Nanobody mutations at the surface of a TnsA domain

The target is a TnsA endonuclease C-terminal domain-containing protein from the Burkholderia cepacia complex.

Target sequence: MHADRSKNLAWIFRAANDMLGRDLSEAELTAQRALYQLVRRRPSMSVMEACREVDRSLVITAGSGVRAFRQLAATKRICFDLDTVDPLGIRLAEVRTSTTGMSHRR

Starting nanobody, numbered sequentially along the chain: QVQLVESGGGLVQAGDSLRLSCAASGRTDDTKLLGWFRQALGKEREFVAVIFVIFDITYYTDSVKGRFTISRDNAKNTVYLQMNSLKPEDTAVYYCARALTGDIDGFRSPSLYDYWGQGTQVTVSS

Computed backbone of the complex, before any changes:
């Protein structure tokens, strides 16, 4: 059962590693901003539903929303229970936002 | 199907403020982008500001950042452009526009937008 926490940490750390040494594209930054807003505004959505909505609404490659969720977790812009068996199945109400987050109103 | 009506344009002095409004009627529940464009005499229509409706995130062209603010009132089905510290270079016909897609690669292009208002003239004298 420690496998869930270790799996979730590795899943997040791979996104952190992918971000090393580069700037994020406008599409990546916008997906993060979009997802961050859904976390704040749509507490009853699941994480999976929110990620899919980002992909569909921004017309970006499937999986981009999930990548943005992992990136936000890696930079501590969002936090969730790392002992969860299924991070994508939790509700956005279970995801906390960080006060160190960047403004999305630019 | 969707009708857009701009208002709030006029003649002002440099440094003044104006607030443009764009009221929408008809079916609007499928709107993904609400935008403002402008067209100066002899130039192409250019991007000014946008809201991504579902996410309530905004982008601006560089020359208006910090001076212009796009916002909306969902209850009134209206989008606004607050224009502060106006400059003669802001002189143009301003158009509001709606797009049914939120394509991240195309939102600055007029060709992405499906519905347009008739425009409102803003003239800024020095």

All structures and binding effects here are computational predictions, with no experimental measurements behind them.

The first variant, F52V+T58S+D103E, is expected to hurt binding. In the binder's CDR2, Phe52 rests against target Leu58, which the smaller valine hardly reaches. Ser58 keeps the backbone hydrogen bond to target Arg33, and Glu103 in CDR3 still meets target Val59. Lost hydrophobic packing is a plausible cause, and the starting design remains the current lead.

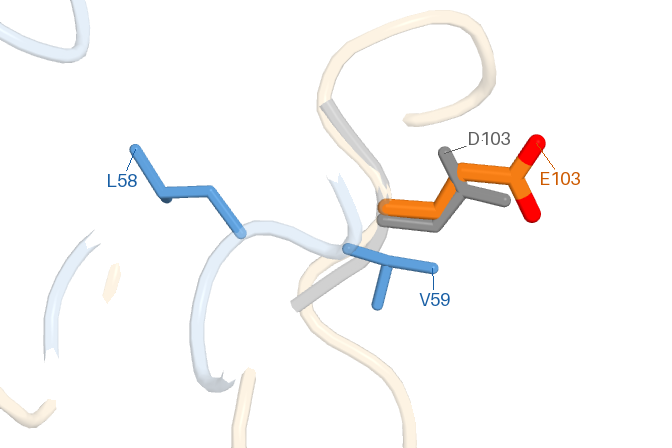
D103E beside target Leu58 and Val59, with the old side chain in gray, the new one in orange and target residues in blue. Only one of the repeated predictions is pictured each time, with dashes for its possible hydrogen bonds; a bond that most other predictions lack is treated as absent in the text.

With I54Y+R108H, predicted affinity falls sharply. Binder Tyr54 keeps isoleucine's contact with target Glu53, reaches Leu38 and hydrogen bonds to Arg42. However, the shorter, mostly neutral His108 loses arginine's salt bridge to target Glu26, and binder Asp103 leaves target Val59. The CDR3 losses may outweigh the new contacts.

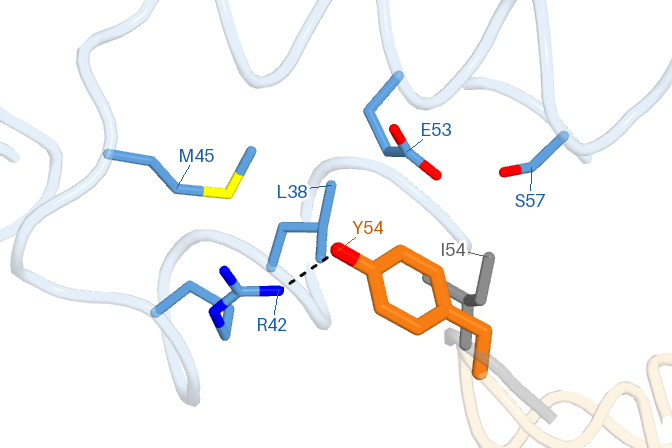
I54Y with target Leu38, Arg42 and Glu53.

F55L+D56N is computed to be strongly unfavorable. In the current lead, binder Phe55 nestles among target Ala34, Leu38, Glu53, Val54, Ser57 and Leu58, while binder Asp56 lies against target Arg41. The variant cannot be placed reliably, so its contacts are unknown, but it gives up both a broad ring and a charge complementary to arginine.

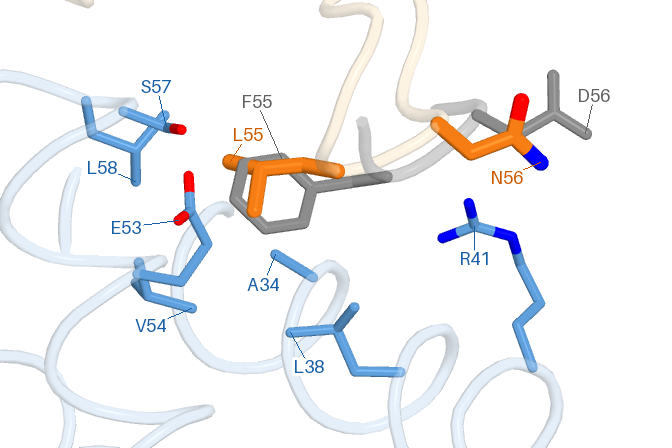
F55L+D56N with target Ala34, Leu38, Arg41, Val54 and Leu58.

Predicted affinity drops steeply for I54A+G102S+R108K, whose binding geometry is also uncertain. The mutations trim the side chain touching target Glu53, shorten the partner of target Glu26, and add bulk where binder Gly102 skims target Ser57, Leu58 and Val59. Any of these could be responsible.

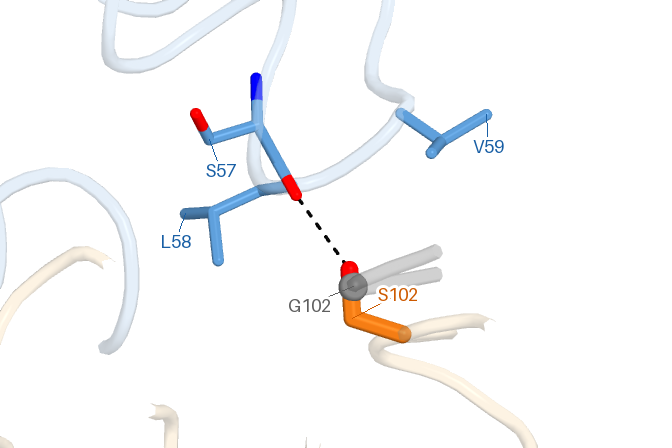
G102S near target Ser57, Leu58 and Val59.

D56S+Y59W is expected to hurt. Binder Ser56 hydrogen bonds to target Arg41, as does the backbone of binder Phe55. Trp59 keeps tyrosine's packing and hydrogen bond with target Thr30 and joins binder Phe107 against target Glu26, but drops the hydrogen bond to target Arg33. Added contacts evidently do not guarantee a better prediction.

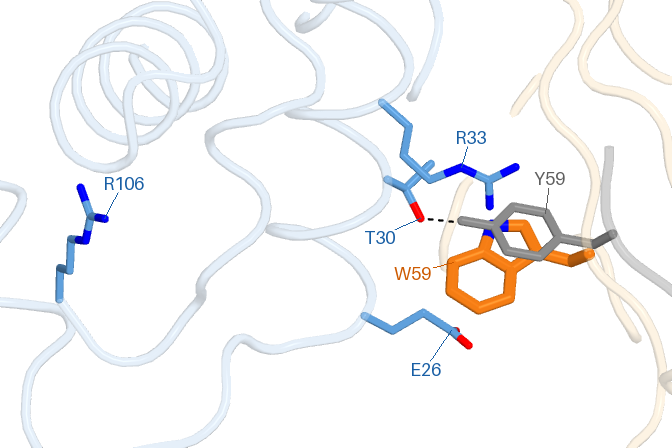
Y59W with target Glu26, Thr30 and Arg33.

For I54T+T58I+G102K, the computed effect is very unfavorable, and no dependable complex emerges. Threonine makes the contact point for target Glu53 more polar, isoleucine replaces the residue bonded to target Arg33, and lysine puts a long chain where there was none. Crowding at binder position 102 is one possible explanation.

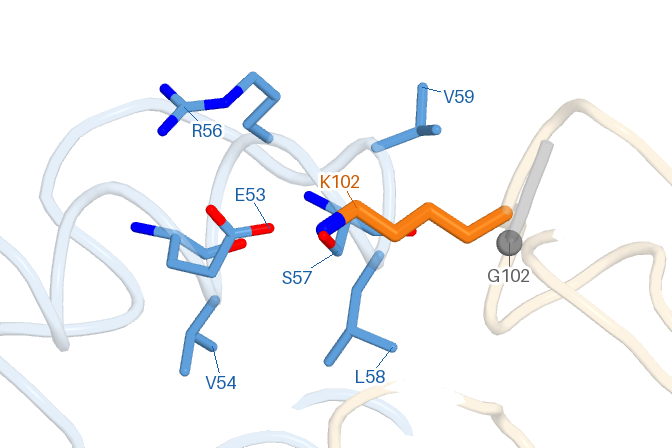
G102K superimposed on the current lead's pose, near target Arg56, Ser57, Leu58 and Val59.

Predicted affinity rises with T58Y+Y59F, which becomes the current lead. Binder Tyr58 retains the bond to target Arg33, as a main-chain interaction can do through a change of side chain. Phe59, lacking a hydroxyl, gives up the hydrogen bonds to target Thr30 and Arg33 but lies against Glu26 and Thr30. Binder Phe55 gains a backbone hydrogen bond to target Gln37. The loop may sit better overall, though neither mutation can be credited alone.

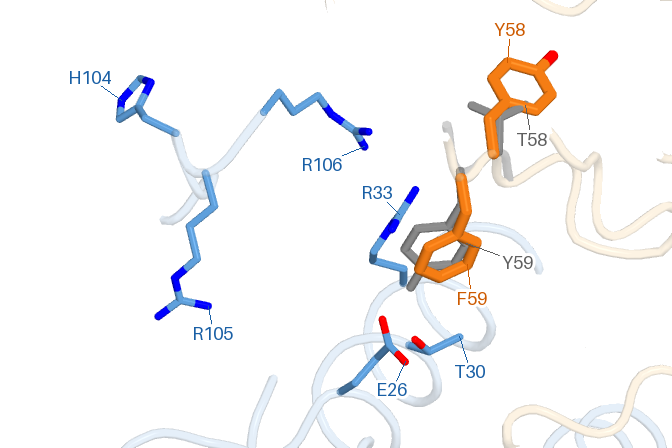
T58Y+Y59F with target Glu26, Thr30 and Arg33.

F52Y+F55Y is expected to hurt considerably. Binder Tyr52 still meets target Leu58. Tyr55 hydrogen bonds to target Ser57 but loses Val54 and the backbone bond to Gln37. Binder Ile57 gains contact with target Ala34, while the backbone bonds from binder Asp56 and Tyr58 to target Gln37 and Arg33 disappear. Accommodating hydroxyls on this largely nonpolar patch may displace CDR2.

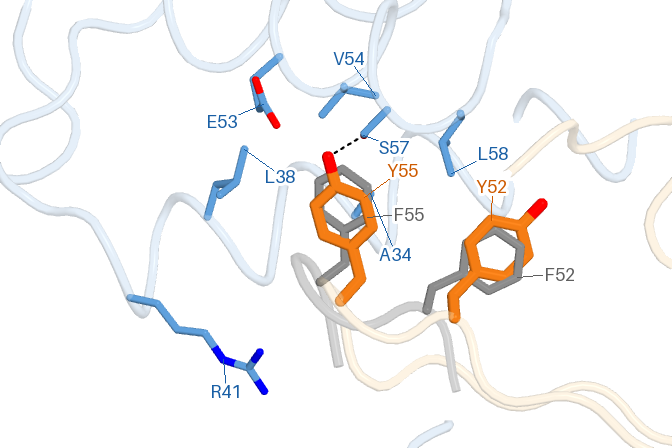
F52Y+F55Y with target Ala34, Leu38, Val54, Ser57 and Leu58.

A large fall in predicted affinity follows I54L+I104R. Binder Leu54 adds target Leu38 and a backbone bond to Arg41. Arg104 preserves isoleucine's contacts with target Ala27, Thr30 and the Leu58 backbone, and also reaches Ile60. Elsewhere, binder Phe59 shifts from target Thr30 to Arg33, and both backbone bonds to target Gln37 vanish. That rearrangement, or a charge in nonpolar surroundings, could explain the cost.

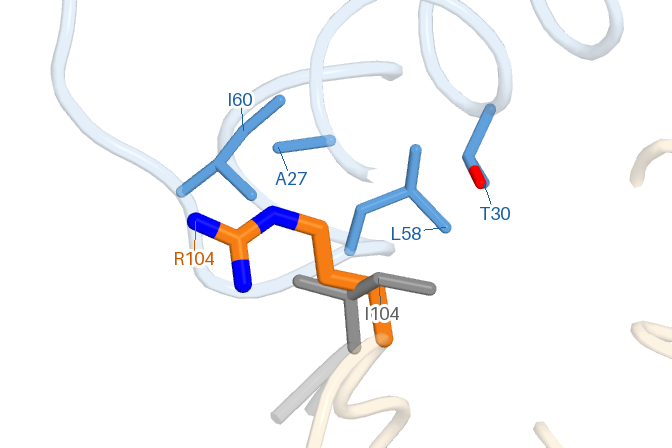
I104R with target Ala27, Thr30, Leu58 and Ile60.

D56I+D103N+R108H is computed to be highly unfavorable. Binder Ile56 still touches target Arg41 but cannot form the salt bridge that aspartate makes in the current lead, and the backbone bonds to target Gln37 go too. Asn103 slips off target Val59, and His108 finds no stable partner. Losing the charge pairs with both target Arg41 and Glu26 probably matters.

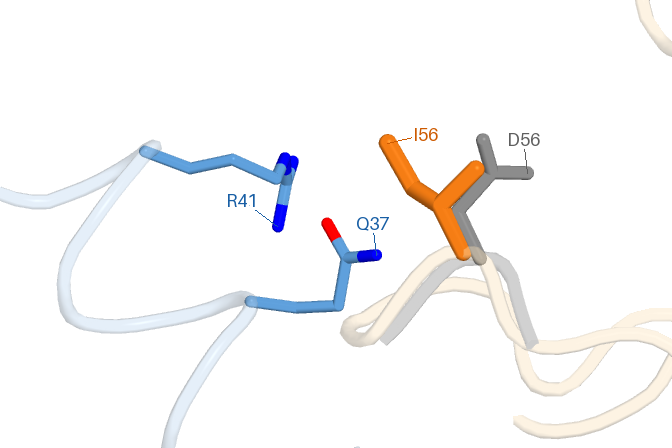
D56I with target Gln37 and Arg41.

I57Y+I104S+R108Y should hurt badly according to the prediction, which leaves the nanobody's position unresolved. Tyrosine enlarges the side chain against target Arg33, serine shrinks the one covering target Ala27 and Thr30, and target Glu26 loses its positive partner. Their individual effects cannot be separated.

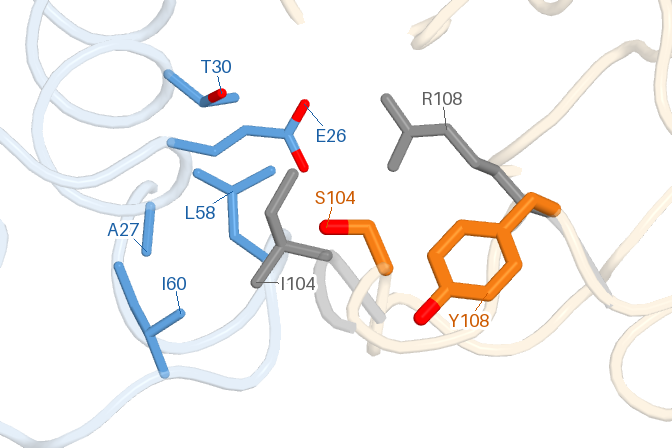
I104S+R108Y superimposed on the current lead's pose, with target Glu26, Ala27, Thr30 and Ile60.

Y58T+F59Y+D103R is expected to help, and it takes over as the current lead. Two mutations restore starting residues: binder Thr58 keeps the backbone bond to target Arg33, and Tyr59 regains its hydrogen bond to target Thr30 while leaving Glu26. The backbone bonds to target Gln37 are lost. Only Arg103 now differs from the start, so it accounts for the predicted gain over that design. Like aspartate, it lies against target Val59, and the contacts do not reveal why it is preferred.

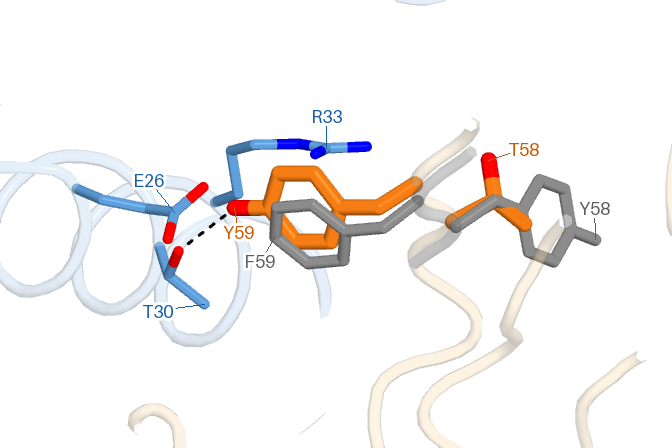
Y58T+F59Y with target Glu26, Thr30 and Arg33.

Predicted affinity falls a long way with D56E+G102K, and the modelled placement is unreliable. Glutamate keeps the charge that pairs with target Arg41 but extends its reach. Lysine again replaces the glycine beside target Ser57 and Leu58, consistent with limited room there without proving it.

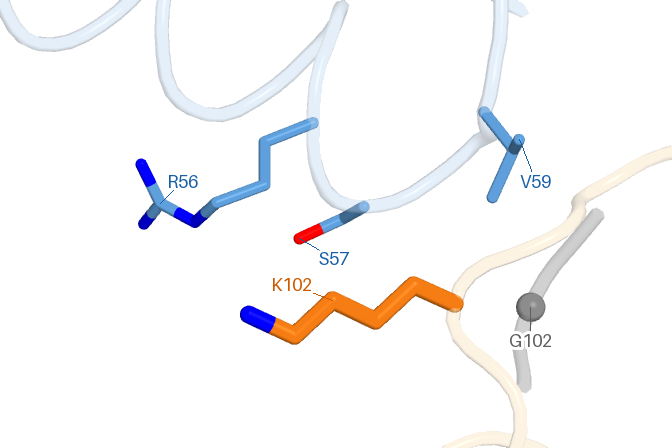
G102K superimposed on the current lead's pose, near target Arg56, Ser57 and Val59.

The computed effect of T58K+Y59Q is strongly unfavorable. Binder Lys58 keeps the backbone bond to target Arg33, and Gln59 still hydrogen bonds to target Thr30, but the ring's packing against that threonine is gone. This suggests that the ring matters more than the hydrogen bond, although lysine near an arginine may also carry a cost.

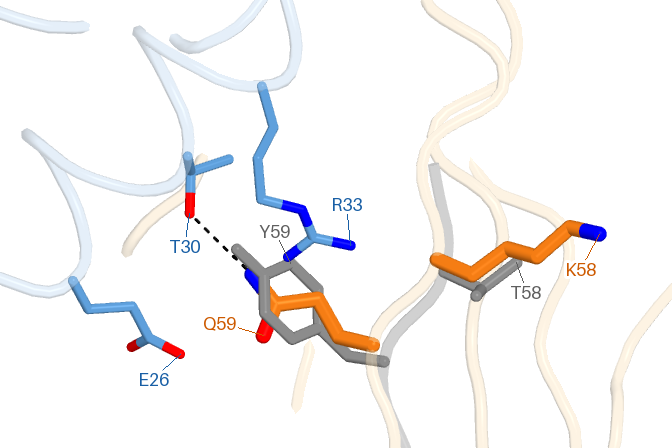
T58K+Y59Q with target Glu26, Thr30 and Arg33.

I54V+I57D is expected to hurt greatly and yields no trustworthy binding geometry. Binder Ile54 only grazes target Glu53 and Ser57 in the current lead, whereas Ile57 sits against target Arg33 and Gln37. Aspartate might seem suited to an arginine, but isoleucine may be valuable for covering the nonpolar stems of these side chains.

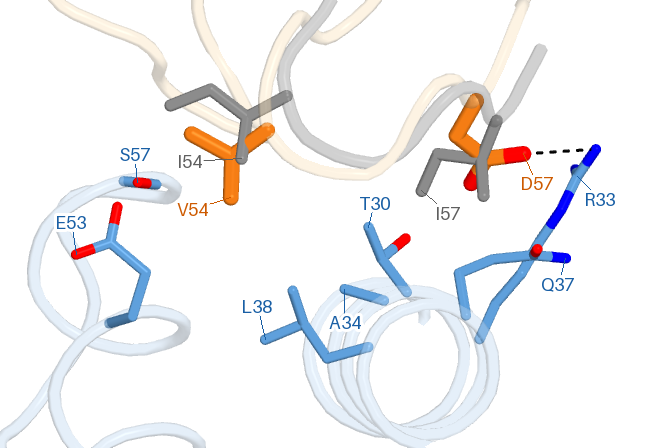
I54V+I57D with target Arg33, Gln37, Glu53 and Ser57.

With F107R+R108Q, predicted affinity declines steeply. Binder Arg107 forms a salt bridge with target Glu26, which phenylalanine only brushed, while Gln108 loses that bridge and has no lasting contact. Binder Ile104 adds packing with target Glu26 and Leu58. Moving the charge by one position apparently fails to compensate, or the phenylalanine may support the loop's shape.

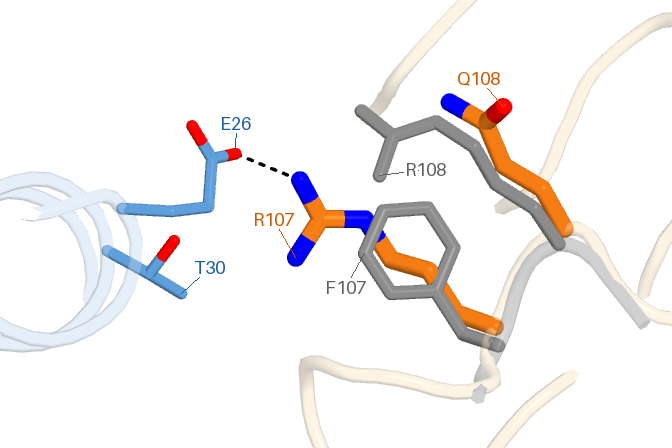
F107R+R108Q with target Glu26 and Thr30.

F52W+I57Y+R108N is also computed to be very unfavorable, with no clear docking arrangement. Larger rings replace the binder residues against target Leu58 and Arg33, and asparagine removes the charge facing target Glu26. Crowding and the missing salt bridge are both plausible causes.

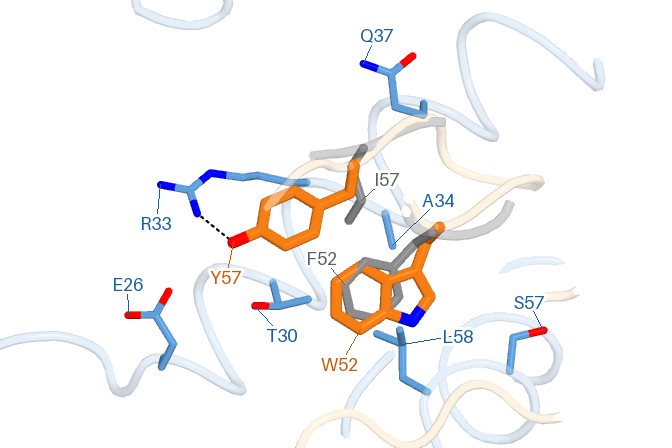
F52W+I57Y with target Arg33, Gln37 and Leu58.

I54V+Y59F+R108K lowers predicted affinity. Binder Val54 makes closer contact with target Glu53 and Ser57, and Phe59 stays against target Thr30 without the hydrogen bond. Lys108, though still positive, scarcely reaches target Glu26. Since Phe59 appeared in an earlier favorable variant, the lost salt bridge is a reasonable suspect.

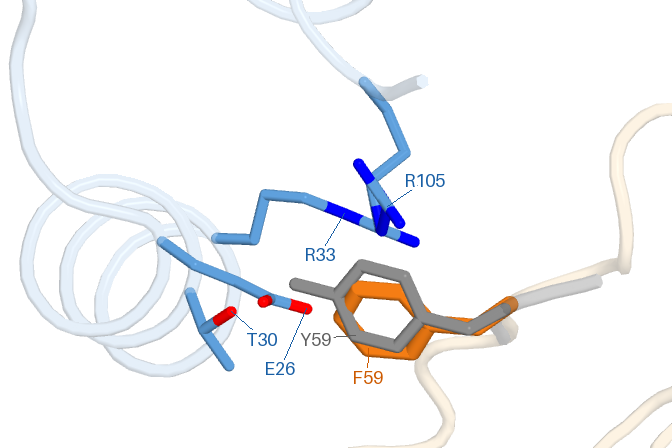
Y59F with target Glu26, Thr30 and Arg33.

The best design overall is the starting nanobody with D103R alone, which has a confidently modelled interface and higher predicted affinity than the start.

Final sequence: QVQLVESGGGLVQAGDSLRLSCAASGRTDDTKLLGWFRQALGKEREFVAVIFVIFDITYYTDSVKGRFTISRDNAKNTVYLQMNSLKPEDTAVYYCARALTGRIDGFRSPSLYDYWGQGTQVTVSS

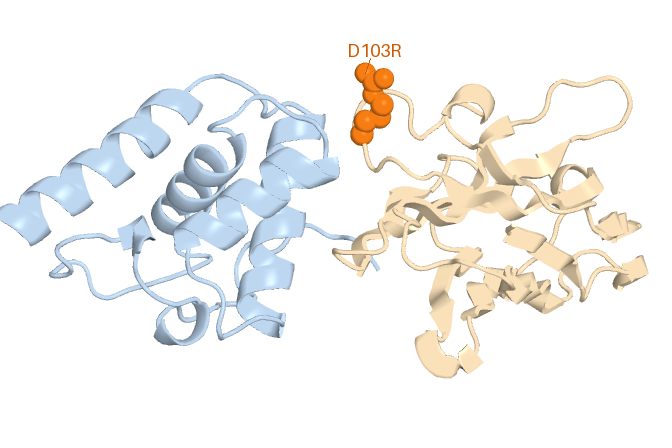
The final complex, with the target in pale blue, the binder in pale orange and the changed side chain, Arg103, as orange spheres.

For this target, the predictions favor a hydrophobic core with binder Phe55 among target Ala34, Leu38, Val54 and Leu58, and Phe52 beside that same Leu58. They favor isoleucine at binder position 57, against target Arg33 and Gln37, and at 104, which covers target Ala27, Thr30 and Ile60 and bonds backbone to backbone with Leu58. Binder position 59 appears to need a tyrosine or phenylalanine ring over target Thr30, while the backbone bond at 58 survives several side chains. Among charged residues, the predictions favor binder Asp56 for target Arg41, Arg108 for target Glu26, and Arg103 beside target Val59.

The predictions argue against resizing the core phenylalanines, making the isoleucines polar or charged, changing binder Ile54, adding bulk at Gly102, or replacing Asp56 or Arg108, even with a residue of like charge. These cautions are inferences, because each of those mutations is tested only in combination with others.